Scientist: The target is lysine-specific demethylase 8. Where does our 79-residue minibinder sit on it?

Target sequence: MPWHTMHHGPVQARRNNGHQTQVFGEKYIRLYEKSQTGFLYPYEERLLENTSQVDVENPDHEKFPLFKTAQYTECVLRPGEMLFIPPKCWHFVRSLSPSLSVSFWWE

Starting binder: RRFYVEIEIEIEDDGGGRFRYRRIAIFDDDDPESEEELMELVTELLDALMKSGERSIFEVVEKVIRRFVEAMEEAERRR

This is the structural model for those sequences.
Amino acid sequence: MPWHTMHHGPVQARRNNGHQTQVFGEKYIRLYEKSQTGFLYPYEERLLENTSQVDVENPDHEKFPLFKTAQYTECVLRPGEMLFIPPKCWHFVRSLSPSLSVSFWWE
Amino acid sequence: RRFYVEIEIEIEDDGGGRFRYRRIAIFDDDDPESEEELMELVTELLDALMKSGERSIFEVVEKVIRRFVEAMEEAERRR
């Protein structure tokens, strides 16, 4: 089975500062600035508003037609590397290999 | 200062299957109990890695722990 189809999470935003660190293996990361929130179709429920309804790797363009216009940056995070994720920045993370990651979130 | 520390492992077992392990802890540098809980989590992680056969990963884990300690020290200097 390909690693990338079964081990990705939804696109999420957090109110905290974050450091995503990579210990082993590689991860693909995509960041959407908070200005792009409208193109990510967050869930309408208040408890889920920090989570996008869109499956980034298999988007439903009929249900989420504006998603394809969202602007983002991307990178591959390798062992020993760290990425800062600002508050309310949307992030998508997918393992490209067997991997170990540690993330730190703080106010 | 409070940190939410998330540890995520994805590894391949002998049969080509996948094992995913994710733990979340809250660490507060003013609470010795939270530090003990974090160290227990790290110990569980290392134990799981030993079973996976990924021996070289321990060297990288030490590096990540060192960065974590440095971040905690920087946070204290801002107080």

Colleague: The binder's first strand pairs with the target strand from Ser99 to Trp105, and its helices cover nearby hydrophobic side chains. All structures and changes in binding here are predictions, not measurements. Each design edits the best binder so far, the parent sequence.

Scientist: What does Ala75 to Ile do?

Colleague: It ranks about the same. Neither side chain makes a lasting target contact from this binder loop, and Ala75 stays.

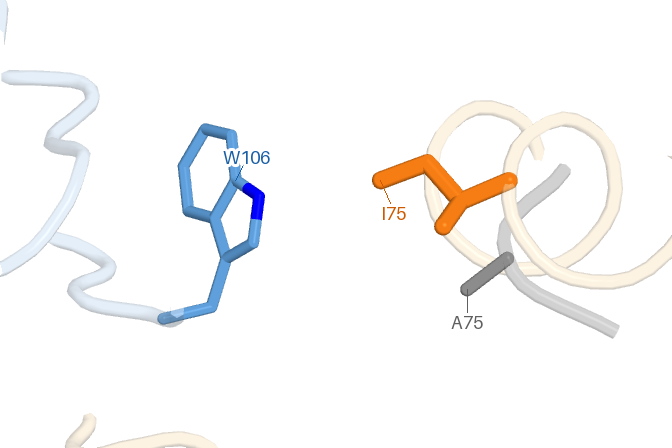
Ala75 to Ile with target Trp106, showing the old side chain in gray, the new in orange and the target in blue. The close-ups each come from a single predicted structure, whose polar contacts are dashed; a bond that most other predictions lack is treated as absent in the text.

Scientist: And Glu6 to Pro with Ile7 to Gln?

Colleague: That design ranks lower. In the parent sequence, Glu6 forms a salt bridge with target Arg14 and pairs backbones with target Ser103, while Ile7 rests against target Val102. The variant cannot be placed reliably. Proline, lacking an amide hydrogen, may disrupt strand pairing, and glutamine may suit the hydrophobic surface poorly.

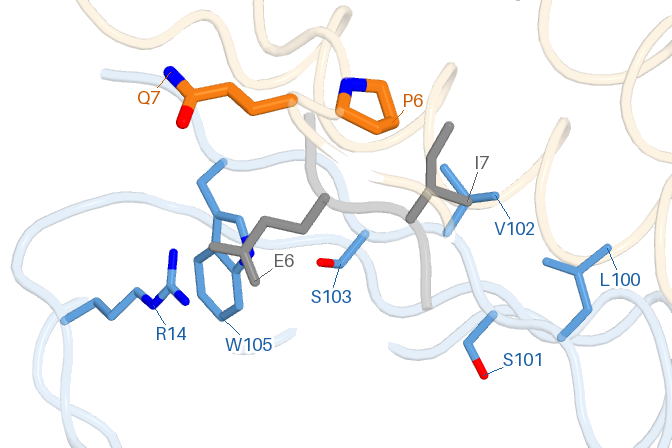
Glu6 to Pro and Ile7 to Gln, overlaid on the earlier pose, with target Arg14, Val102 and Ser103.

Scientist: What about Glu54 to Tyr?

Colleague: The ranking holds level, so Glu54 stays. This loop residue only grazes target Phe24, and tyrosine finds no stable contact.

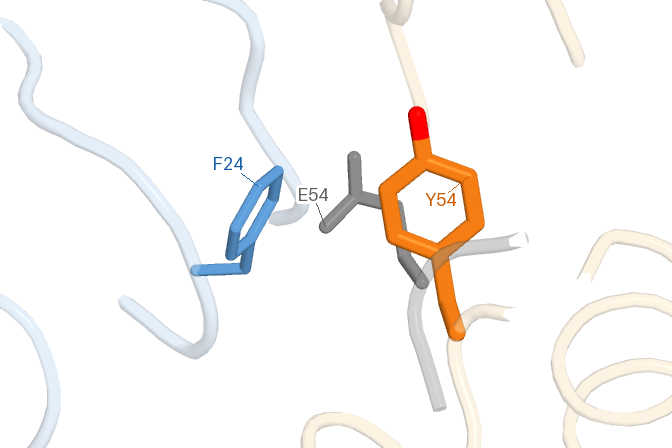
Glu54 to Tyr with target Phe24.

Scientist: Arg18 to Pro with Arg20 to Glu?

Colleague: It ranks alongside the parent sequence, which stands. These second-strand arginines touch target Met1, Trp3, Met6 and His7, whereas their replacements only brush target Met6. Those loop contacts seem dispensable here.

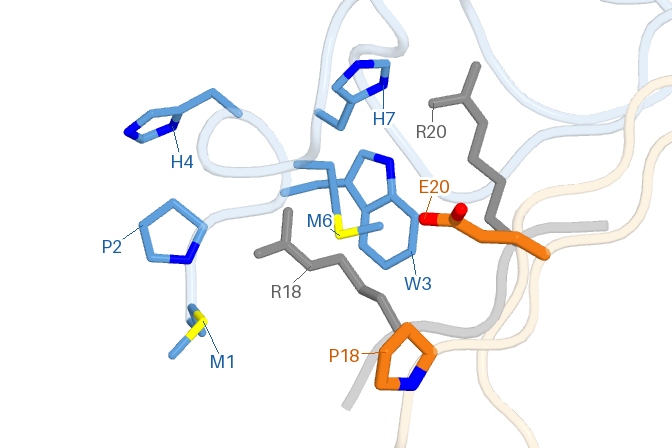
Arg18 to Pro and Arg20 to Glu with target Trp3, Met6 and His7.

Scientist: How about Phe3 to Tyr with Ile11 to Thr?

Colleague: This ranks higher and becomes the parent sequence. Either ring lies against target Trp106, and either residue at 11 skims target Trp3 and Pro98. The contacts don't explain the gain or single out an edit.

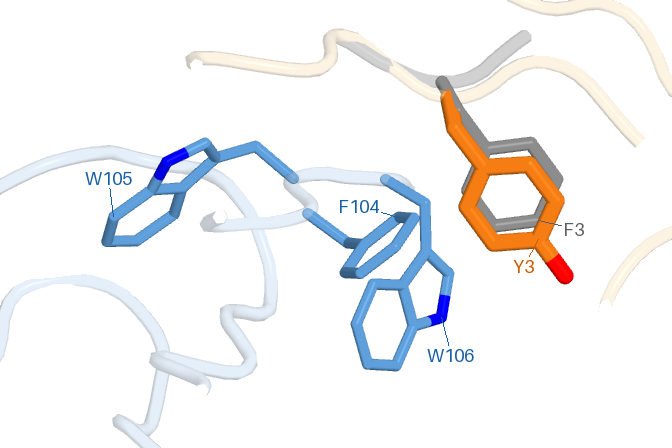
Phe3 to Tyr with target Phe104, Trp105 and Trp106.

Scientist: Arg1 to Ile with Glu6 to Tyr?

Colleague: The pair ranks lower. Ile1 largely loses Arg1's contact with target Trp106. Tyr6 keeps the backbone pairing but trades the salt bridge to target Arg14 for a hydrogen bond and packing. Either change could be responsible.

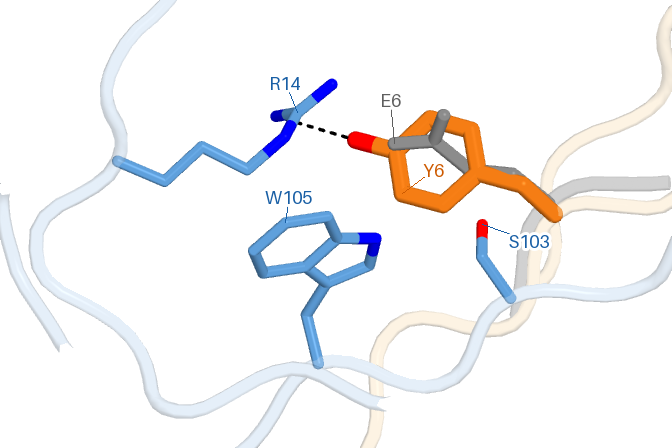
Glu6 to Tyr with target Arg14, Ser103 and Trp105.

Scientist: What happens with Thr11 to Tyr?

Colleague: The rank hardly moves, and Thr11 stays. Even the larger ring only brushes target Trp3 and Pro98, suggesting a peripheral position.

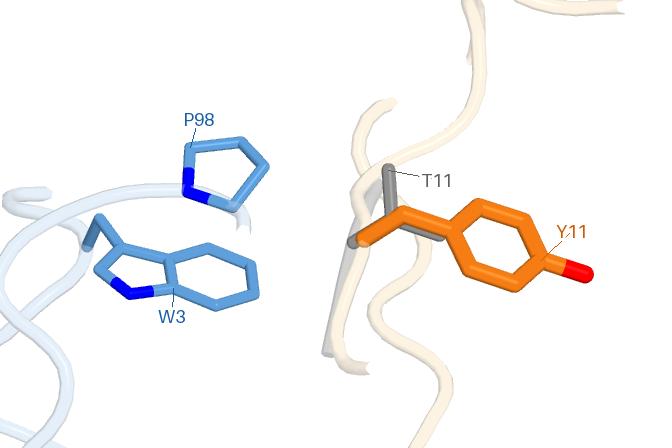
Thr11 to Tyr with target Trp3 and Pro98.

Scientist: And Glu10 to Met?

Colleague: It ranks lower. Both residues touch target Trp3 and pair backbones with target Ser99, but methionine loses the hydrogen bond to target Ser95. That polar contact probably matters.

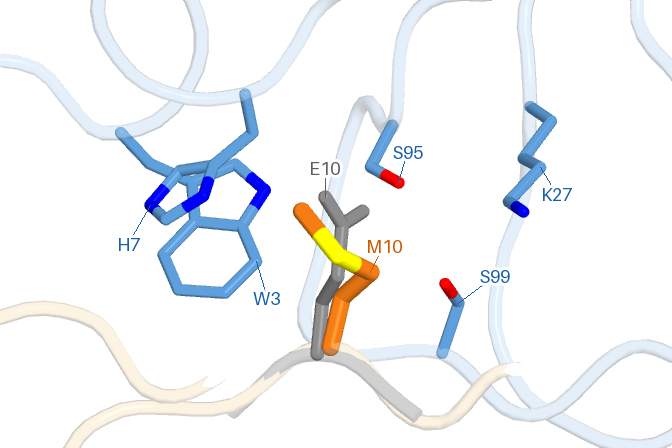
Glu10 to Met with target Trp3, Ser95 and Ser99.

Scientist: What of Tyr3 to Val, Tyr4 to Glu and Arg67 to Ala?

Colleague: Together they rank higher, and all carry forward. Position 3 moves from target Trp106 to target Phe104. Glu4 gives up tyrosine's packing against target Trp105, keeps the backbone bond, and takes over from binder Glu6 in bridging to target Arg14. Ala67 meets target Thr21 and Phe104, where arginine had no lasting contact. The binder shifts, bringing its Glu74 and Ala75 against target Trp106. Smaller side chains may let the second helix settle closer, though no edit is isolated.

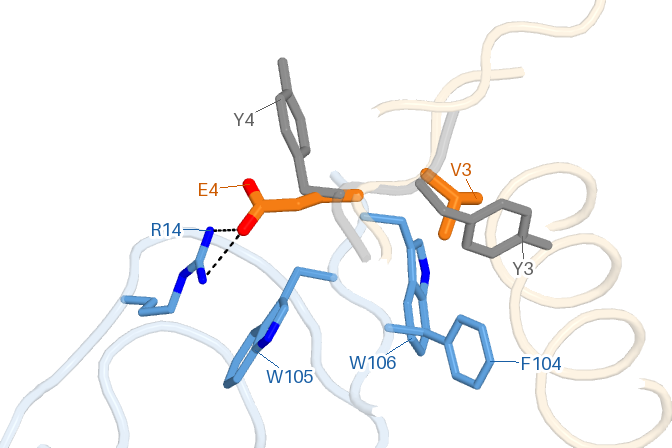
Tyr4 to Glu and Tyr3 to Val with target Arg14, Phe104, Trp105 and Trp106.

Scientist: Arg66 to Lys, Ala67 to Val and Arg78 to Leu?

Colleague: They rank about the same and are not kept. Position 66 stays out of contact, Val67 touches the same target residues as alanine, and position 78 exchanges target Glu107 for target Phe84.

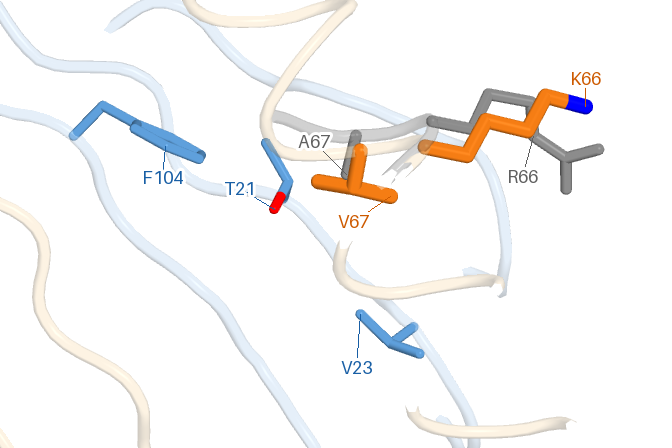
Ala67 to Val and Arg66 to Lys with target Thr21 and Phe104, the old binder overlaid on the new pose.

Scientist: How does Arg18 to Ala with Phe68 to Tyr fare?

Colleague: It ranks lower. Ala18 still touches target His7 but loses target Thr5 and Met6. Tyr68 remains against target Phe104, where its hydroxyl may be unwelcome. Since Arg18 was replaceable earlier, Tyr68 is a plausible but unproven cause.

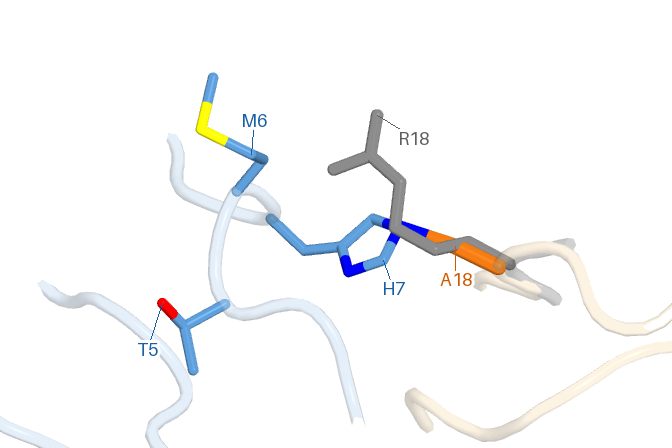
Arg18 to Ala with target Thr5, Met6 and His7.

Scientist: Glu54 to Ala, Lys63 to Arg and Ala71 to Gln?

Colleague: This design ranks lower. Lys63 contacts target Gly80, and Ala71 fits against target Phe104 and Trp106. After the edits, the binder shifts and none of the new residues holds a contact. Glutamine may be too large and polar for that aromatic patch, but the effects cannot be separated.

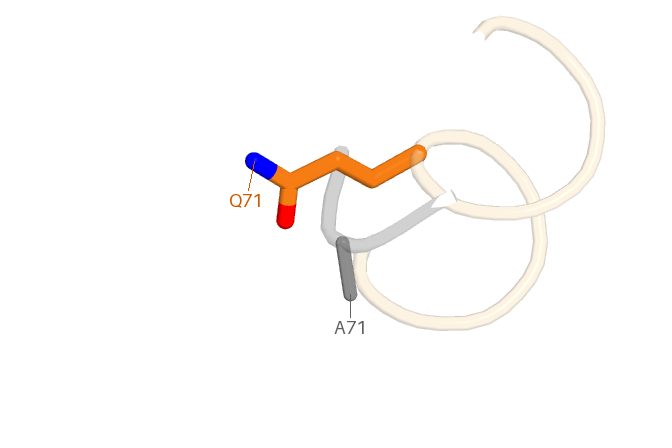
Ala71 to Gln, the old binder overlaid on the new pose, with no target residue near enough to draw.

Scientist: What about Ile57 to Tyr?

Colleague: It ranks far higher, giving a new parent sequence. Neither residue steadily touches the target in this comparison, so direct contact doesn't explain it. Binder Val60 gains target Gly80 and binder Ala67 gains target His19, perhaps reflecting a better-seated second helix.

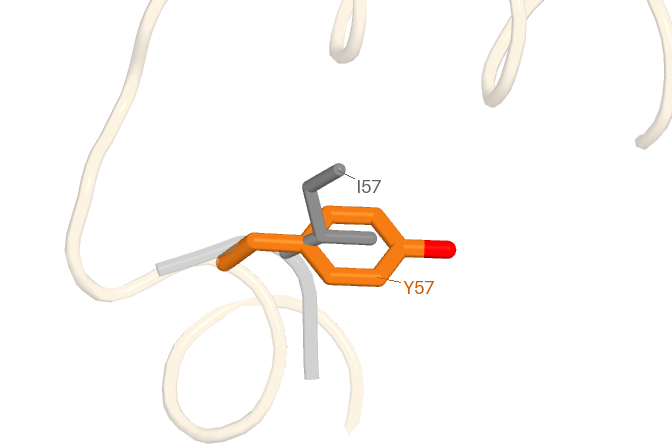
Ile57 to Tyr, the old binder overlaid on the new pose, with no target residue near enough to draw.

Scientist: And Glu54 to Tyr together with Ala75 to Ile?

Colleague: They rank lower, although each was neutral earlier. Glu54 now lies against target Phe24, a contact tyrosine loses, and position 75 now meets target Trp106, where isoleucine adds bulk. Positions may become less tolerant once they join the interface.

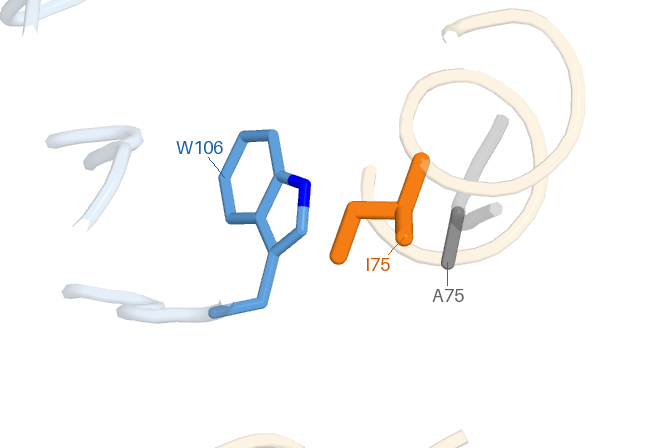
Ala75 to Ile with target Trp106, the old binder overlaid on the new pose.

Scientist: Val60 to Ala?

Colleague: Alanine ranks lower. Valine spans target Val23, Pro79 and Gly80, while alanine reaches only the first, probably leaving this patch underfilled.

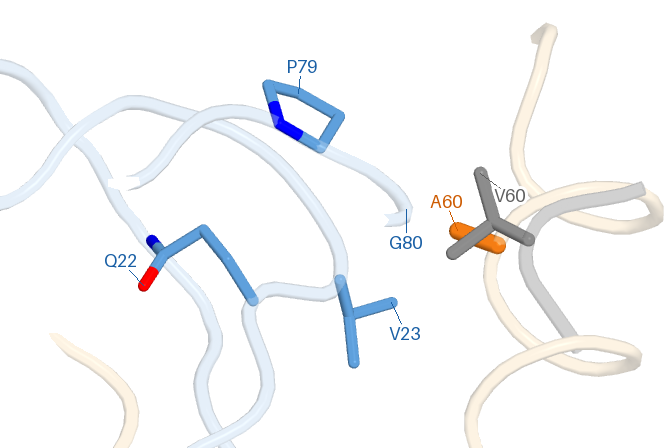
Val60 to Ala with target Val23, Pro79 and Gly80.

Scientist: What does Val5 to Ile do?

Colleague: That ranks lower too. Both sit against target Phe104, so the contacts offer no clear reason, though the extra carbon may crowd the fit.

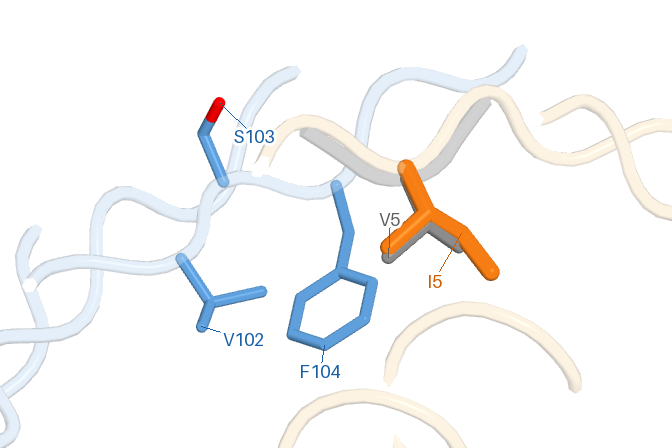
Val5 to Ile with target Val102, Ser103 and Phe104.

Scientist: And Ile7 to Val with Ile9 to Gly?

Colleague: The design ranks higher, and both edits are kept. Val7 nestles against target Leu100 and Val102, which Ile7 only grazes in the parent sequence, while Gly9 largely gives up target Leu100. Binder Glu8 swaps its salt bridge to target Lys27 for a backbone hydrogen bond. Less bulk may let the strand sit closer, but neither edit can be credited alone.

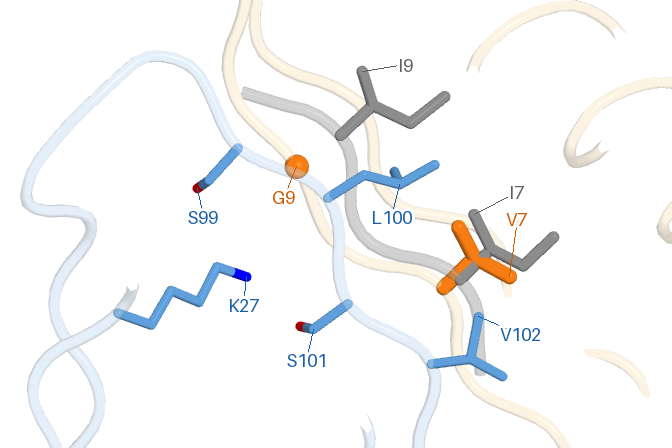
Ile7 to Val and Ile9 to Gly with target Lys27, Leu100 and Val102.

Scientist: Which design is best overall?

Colleague: That one. It ranks far higher than the start, with a confidently predicted interface, and carries Phe3 to Val, Tyr4 to Glu, Ile7 to Val, Ile9 to Gly, Ile11 to Thr, Ile57 to Tyr and Arg67 to Ala.

Final binder: RRVEVEVEGETEDDGGGRFRYRRIAIFDDDDPESEEELMELVTELLDALMKSGERSYFEVVEKVIRAFVEAMEEAERRR

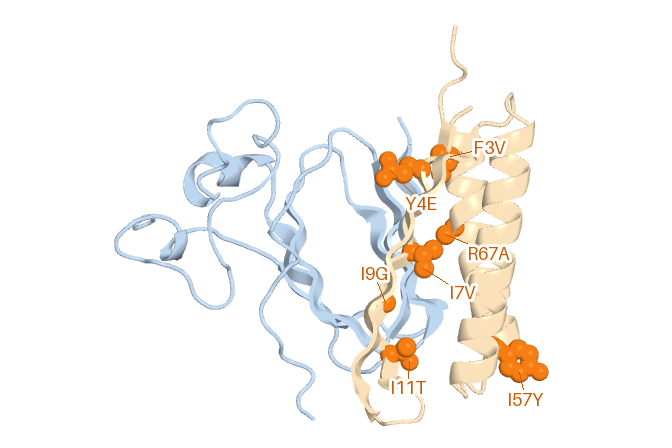
The final complex, with the target pale blue, the binder pale orange and side chains that differ from the start as orange spheres.

Scientist: So what does this target want from a binder?

Colleague: The predictions favor a strand whose positions 4, 6, 8 and 10 pair backbones with target Trp105, Ser103, Ser101 and Ser99. Valines at binder positions 3, 5 and 7 cover target Phe104, Val102 and Leu100. An acidic side chain suits target Arg14, and binder position 10 prefers glutamate to methionine.

Along the binder's second helix and the loop beyond, they favor Val60 against target Val23, Pro79 and Gly80, Phe68 against target Phe104, and small residues at 67, 71 and 75 beside target Phe104 and Trp106. Binder Tyr57 is strongly favored, apparently indirectly.

They argue against enlarging binder Val5 or shrinking Val60. Less certainly, since these edits came with others, they disfavor proline in the pairing strand, glutamine at 7 or 71, and tyrosine at 68.